# Reshaping a minibinder for a bacterial thioesterase

The surface covered by this 78-residue minibinder consists of an exposed strand edge, neighbouring loops and part of a helix on a bacterial thioesterase. The binder pairs its first strand with that edge and lays its third helix alongside.

Target sequence: MNNYTIVRQEHLNHYGFLFGGAMLKWVDEFAWLVASRDFPGCPLVTVGMDRISFRQPVANGSILRFHILPEKQGATSIRYVVDVYADEPGGREEKEVFSTTVTFVHVDAQGHKQPLPRSGPLRSLDDSA

Starting binder sequence: GFEVEFDPKEFGIDEELLKKFPRLKEIVEKIEKAAEEAEGFNVFDEKFYENLEEINDLIEELHFELDEIDEKLGRASR

Backbone model:
């Protein structure tokens, strides 16, 4: 699943490159949107990010592509791989600029862990047969 | 939790380059230290975001230093 945004002036540090915080906010938001669609009716909270890799600086005006796929489902959790590619102004090919995994947990209104349906995205091939 | 990965080899940095260029080695060591600190956080708080921002800034500095090294070695920019 791909999500897109554009890097603008308000997203830049004083060196003219994307703030790390802006990148992480987008990664969390877009991964949460994918997860929310994969588990409708299940409130999800972010509990961690692993394998965080800042690979390259991101310039103003870059178009970012967030490629998000499910990796592993636990009893109450789901983990997604997120790869981010930047298409820079004047560039020929997009470059991988960031990668991570994001883990969500299903919670109730009080924040207690709840089971995730086993009919999640990692079983979609079997369910569609 | 949180885990940051940093591998100098992904940036074309080997031991010979680190020996030749003390500023490069200093930047690499700062990134390694900041990445280790990230593993101590369990929540998305201000200190965690400051740690990740430090890493992001150091990666930018690393790329600048590598460009300067390429110029000193007579490599064409691509």
């Amino acid at each position: 699943m791909n999500n897109y945004t554009i890097v603008r002036q308000e997203h830049l540090n004083h060196y003219g490159f994307l703030f790390g915080g802006a990148m992480l906010k987008w990664v969390d938001e877009f991964a949460w949107l994918v997860a929310s669609r994969d588990f409708p009716g299940c409130p999800l909270v972010t509990v961690g990010m692993d394998r965080i890799s800042f690979r390259q600086p991101v310039a103003n005006g870059s178009i970012l592509r967030f490629h998000i796929l499910p990796e592993k489902q636990g009893a109450t959790s789901i983990r997604y791989v997120v790869d981010v590619y930047a298409d820079e102004p004047g560039g020929r090919e997009e470059k991988e600029v960031f990668s991570t995994t994001v883990t969500f947990v299903h919670v109730d209104a009080q924040g207690h862990k709840q089971p995730l349906p086993r009919s999640g995205p990692l079983r979609s091939l079997d369910d569609s047969a | 939790g949180f885990e940051v990965e940093f591998d100098p080899k992904e940036f074309g940095i080997d031991e010979e380059l680190l020996k030749k260029f003390p500023r490069l080695k200093e930047i690499v060591e700062k990134i390694e230290k900041a990445a280790e600190e990230a593993e101590g956080f369990n929540v998305f708080d201000e200190k965690f975001y400051e740690n990740l921002e430090e890493i992001n800034d150091l990666i930018e500095e690393l790329h600048f230093e590598l460009d300067e090294i390429d110029e000193k070695l007579g490599r064409a920019s691509r």

All structures and binding effects here are computed, not measured. Each trial compares one change with the parent sequence, the best design up to that point.

## Trial 1: F11Y

Q: Does F11Y favour or disfavour binding to the target?

A: It is predicted to disfavour binding. In this binder loop, both phenylalanine and tyrosine only graze target F54 and R55, so the contacts don't explain the cost of the added hydroxyl.

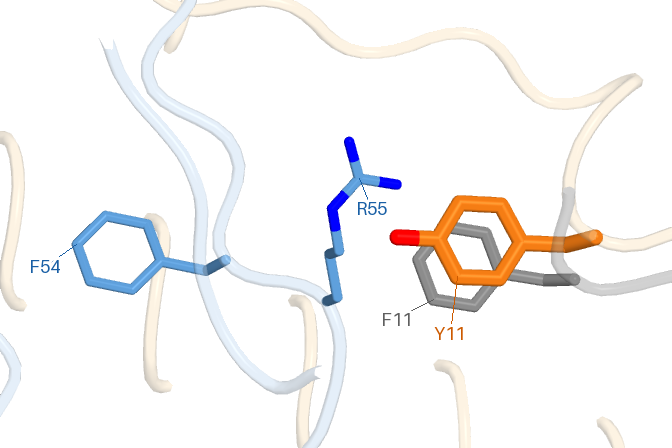
F11Y beside target F54 and R55, with the old side chain gray, the new one orange and target residues blue. Throughout, dashed lines are the polar contacts of just the one model drawn; a bond that most other predictions lack is treated as absent in the text.

## Trial 2: F11M

Q: Can F11M be regarded as beneficial for engaging the target?

A: No, it is modelled as detrimental. Methionine loses the ring's faint touch on target F54 and R55, and binder E10 loses its salt bridge to that arginine. Phenylalanine may help position the loop.

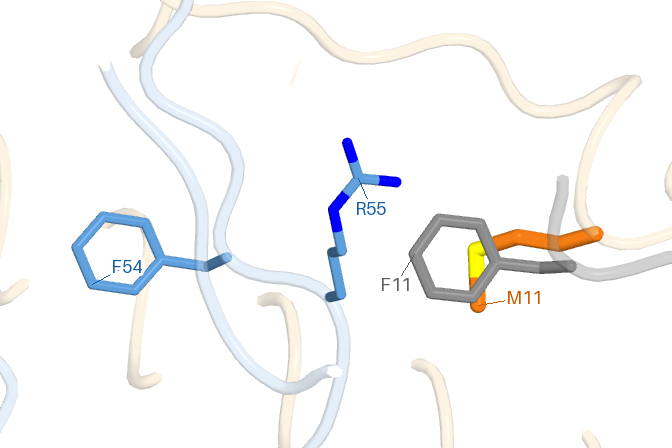
F11M with target F54 and R55.

## Trial 3: I59K

Q: After I59K, how well does this binder bind?

A: Far less well, by prediction. I59, on the binder's third helix, rests against target F54, while the lysine variant cannot be placed reliably. Burying a charge against an aromatic ring is probably costly.

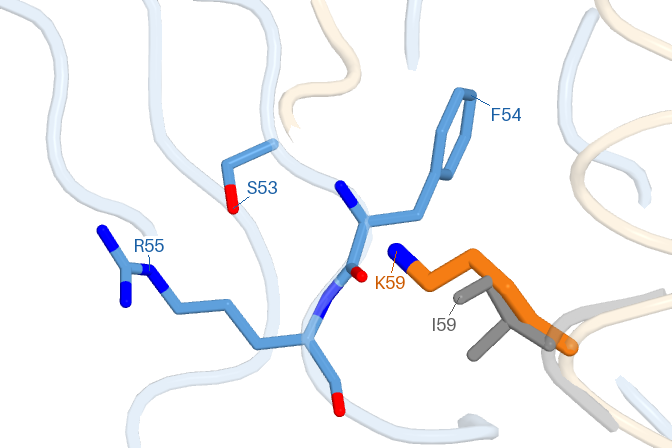
I59K laid onto the parent's pose, with target S53, F54 and R55.

## Trial 4: E53V

Q: Is binding impaired by E53V?

A: Yes, predicted binding is impaired. From the same helix, E53 touches target F19 and hydrogen-bonds to the backbone of target G20 and G21. Valine's side chain cannot make such bonds, which may explain why its binding pose is uncertain.

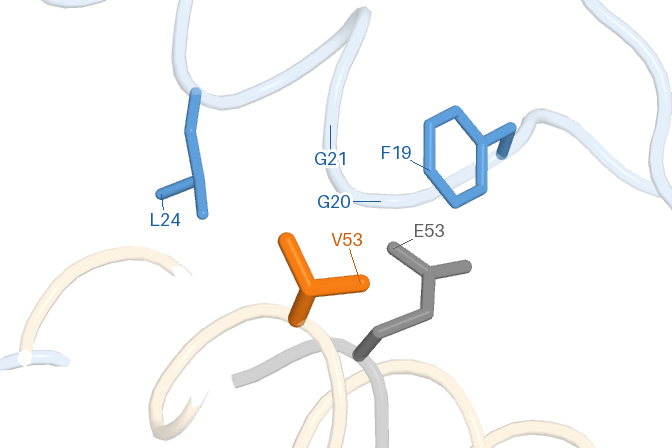
E53V with target F19, G20 and G21.

## Trial 5: L52K

Q: True or false: L52K would boost the binder's affinity.

A: False; computed affinity drops sharply. Binder L52 nestles against target L24 and F54, and no dependable pose emerges with lysine. This greasy patch seems a poor home for a charge.

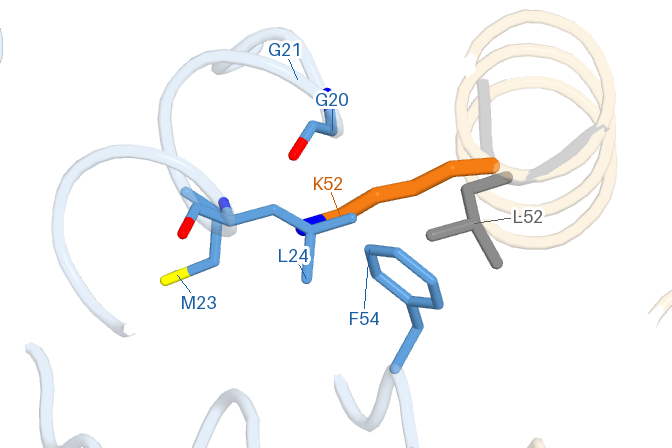
L52K laid onto the parent's pose, with target L24 and F54.

## Trial 6: E3S

Q: How does E3S change affinity for the target?

A: It is predicted to raise it greatly. On the binder's first strand, E3 presses against target D50, putting two negative charges together. Serine keeps the backbone pairing with target M49, R51 and I52, and adds hydrogen bonds to D50 and the R51 backbone. Lost repulsion and new bonds probably both help. E3S joins the parent sequence.

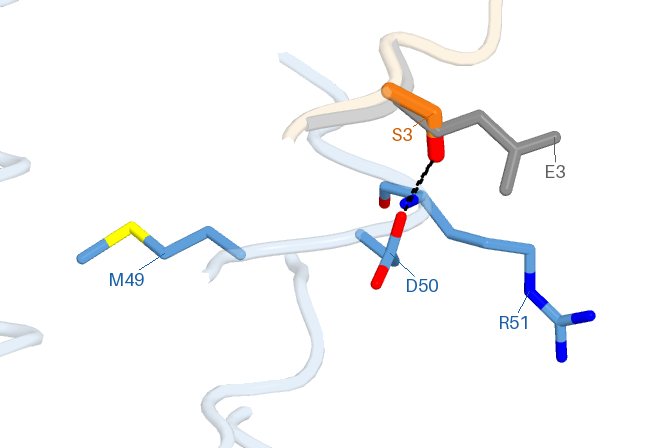
E3S with target M49, D50 and R51.

## Trial 7: F2W

Q: Does F2W favour or disfavour binding?

A: It disfavours binding in the model. On the binder strand, F2 lies over target G48 and M49. Tryptophan instead meets target M49 and I52, while binder F44 loses touch with M49. The larger ring may crowd its neighbour.

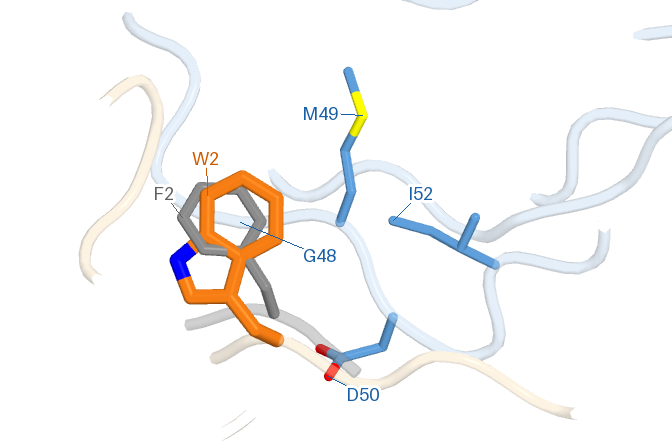
F2W with target G48, M49 and I52.

## Trial 8: E53Q

Q: Is E53Q beneficial for engaging the target?

A: No, it is predicted to be detrimental. Glutamine keeps the bonds to the backbone of target G20 and G21 but leaves target F19, and binder Y49 parts from target L24. Glutamate's charge may better suit these backbone groups at the start of a target helix.

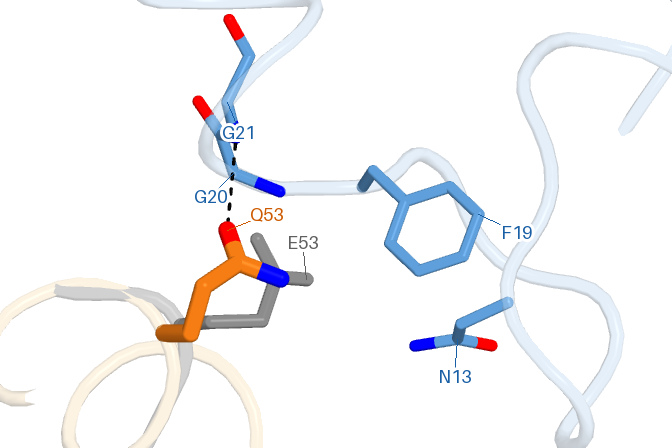
E53Q with target F19, G20 and G21.

## Trial 9: S3Y

Q: How well does the binder bind after S3Y?

A: Much less well, the calculation suggests. Strand pairing survives, but tyrosine merely leans on target D50, giving up serine's extra hydrogen bonds. Binder F11 also loses contact with target R55. The ring is probably too large to bond as serine does.

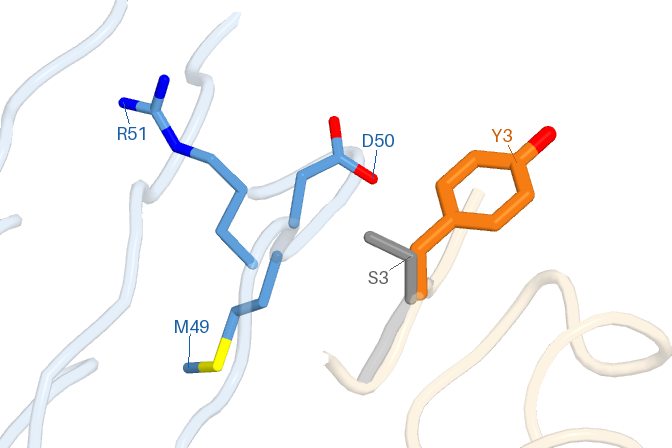
S3Y with target M49, D50 and R51.

## Trial 10: I59L

Q: Is binding impaired by I59L?

A: Yes, severely, according to the prediction. Leucine still meets target F54, but binder I55 and N56 no longer do, and binder F11 leaves target R55. New contacts from binder F48 to target L24 and binder E60 to target Y15 don't compensate. Shape appears to matter here as well as hydrophobicity.

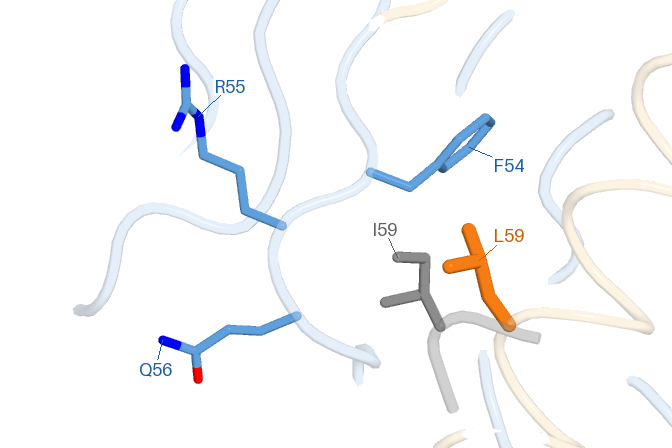
I59L with target F54, R55 and Q56.

## Trial 11: H63E

Q: True or false: H63E would boost affinity.

A: False; expected affinity falls steeply. H63, further along the binder's third helix, hydrogen-bonds to the backbone of target R55 and rests on target Q56 and P57. Glutamate keeps only the P57 contact, and binder I59 slips off target F54. Histidine may anchor this stretch of helix.

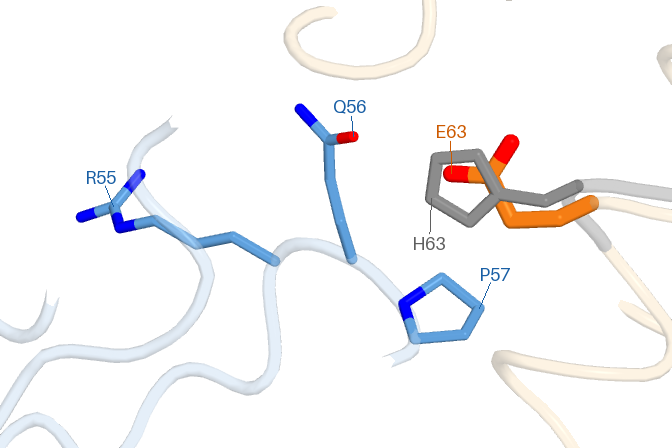
H63E with target R55, Q56 and P57.

## Trial 12: S3K

Q: How does S3K change affinity?

A: It lowers predicted affinity greatly. Lysine preserves strand pairing and lies against target D50, yet forms no salt bridge. Serine's extra hydrogen bonds vanish, as does binder F11's contact with target R55. A short, well-placed hydroxyl seems worth more than an opposite charge.

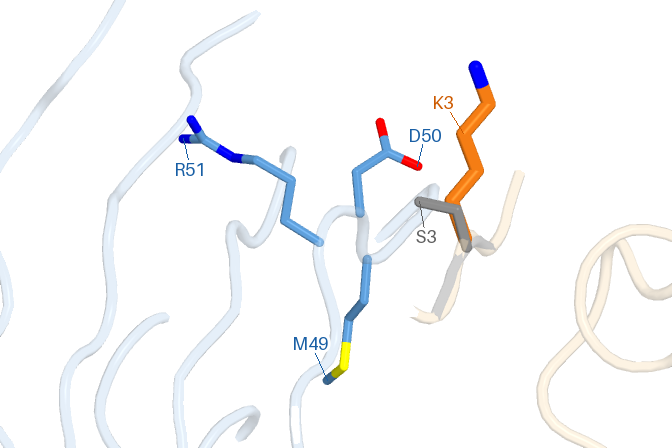
S3K with target M49, D50 and R51.

## Trial 13: I55W

Q: Does I55W favour or disfavour binding?

A: It strongly disfavours modelled binding. I55 is among the binder's helix residues surrounding target F54, and the tryptophan variant has no trustworthy pose. There is probably too little room for its double ring.

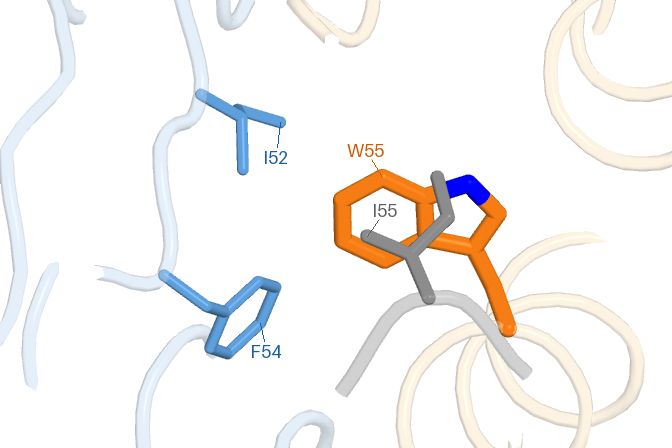
I55W laid onto the parent's pose or modelled in its own, with target I52 and F54.

## Trial 14: G1H

Q: Can G1H be regarded as beneficial?

A: No, it is predicted to be inconsequential. At the tip of the binder strand, histidine keeps glycine's backbone bonds to target V47 and M49 and adds a hydrogen bond to target D50. That bond may simply replace one to water. Glycine stays.

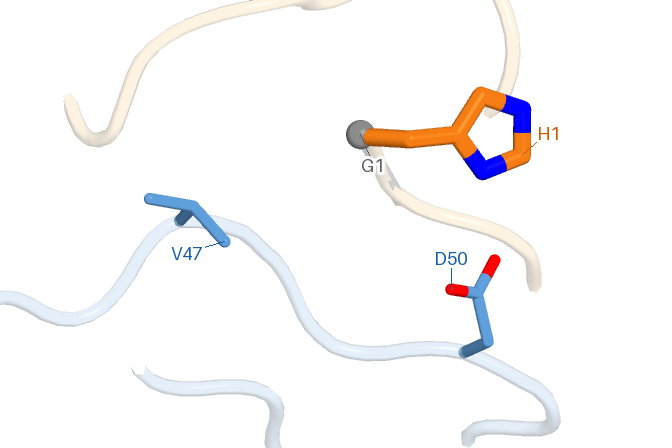
G1H with target V47 and D50.

## Trial 15: H63S

Q: After H63S, how well does this binder bind?

A: It is expected to bind far less well. Serine touches target P57 but loses histidine's contact with target Q56 and its bond to the target R55 backbone. Like glutamate, it apparently cannot replace a ring that both packs and bonds.

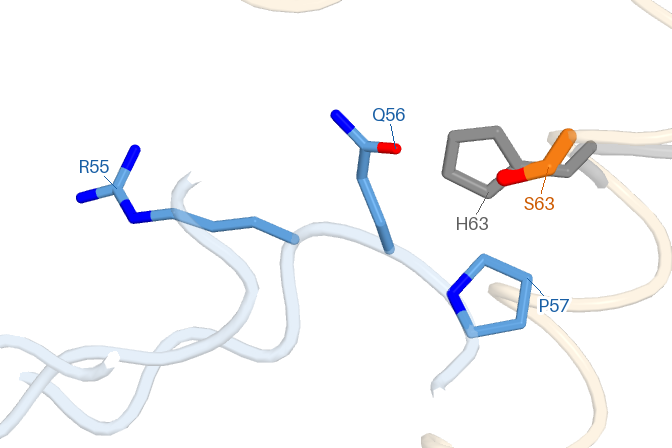
H63S with target R55, Q56 and P57.

## Trial 16: E5W

Q: Is binding impaired by E5W?

A: No, computed binding is about the same. Either residue on the binder strand lies against target R51 and pairs with the backbone of target I52, so the side chain's identity seems to matter little. The parent sequence keeps E5.

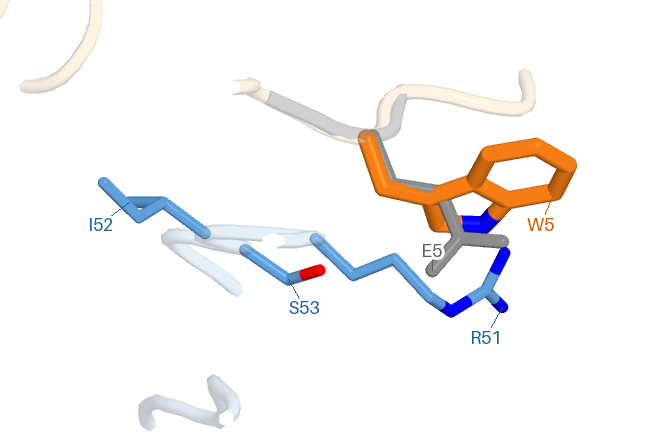
E5W with target R51, I52 and S53.

## Trial 17: E60I

Q: True or false: E60I would boost affinity.

A: True, predicted affinity goes up. On the binder's third helix, E60 hydrogen-bonds to target N13 and touches target F17 and P57. Isoleucine gives up the bond, keeps both contacts and adds target Y15. Binder D57 and F64 also settle against Y15, and binder E61 hydrogen-bonds to it. A nonpolar side chain likely suits this cluster of rings better. E60I is carried forward.

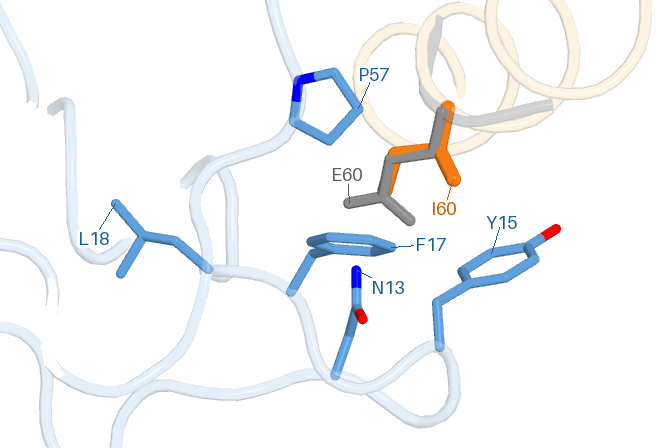
E60I with target N13, Y15, F17 and P57.

## The resulting design: E3S/E60I

The best design in the series carries E3S/E60I. Its interface is modelled with confidence, and its predicted binding is far better than the starting design's.

Final binder sequence: GFSVEFDPKEFGIDEELLKKFPRLKEIVEKIEKAAEEAEGFNVFDEKFYENLEEINDLIIELHFELDEIDEKLGRASR

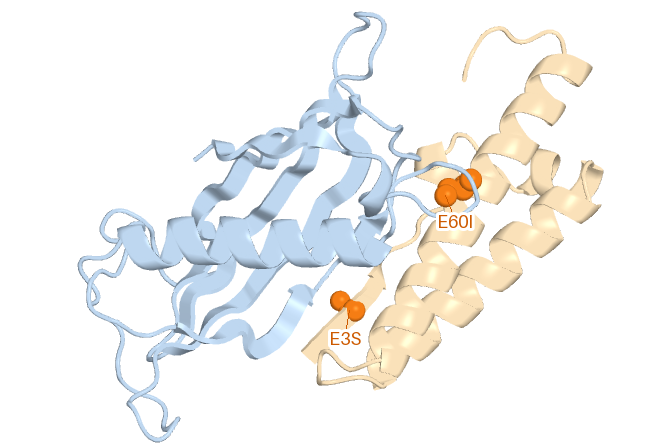
The whole final complex, with the target pale blue, the binder pale orange and the E3S/E60I side chains as orange spheres.

## What this target wants from a binder

Along the target's strand edge, the predictions favour backbone pairing through binder positions 1, 3 and 5. Position 3 does best with a small hydrogen-bonding serine beside target D50, while glutamate, tyrosine and lysine fare far worse. Positions 1 and 5 tolerate the larger residues tried, whereas positions 2 and 11 prefer phenylalanine.

Around target F54, the predictions favour closely fitted aliphatic side chains: binder L52, I55 and I59. Avoid lysine at 52 or 59, tryptophan at 55, and even leucine at 59. Nearby, target Y15, F17 and P57 suit isoleucine better than glutamate at binder position 60.

Two polar anchors flank this hydrophobic centre: binder E53 bonds to the backbone of target G20 and G21, and binder H63 to that of target R55. The predictions favour keeping both, since even the polar substitutes tried fall short.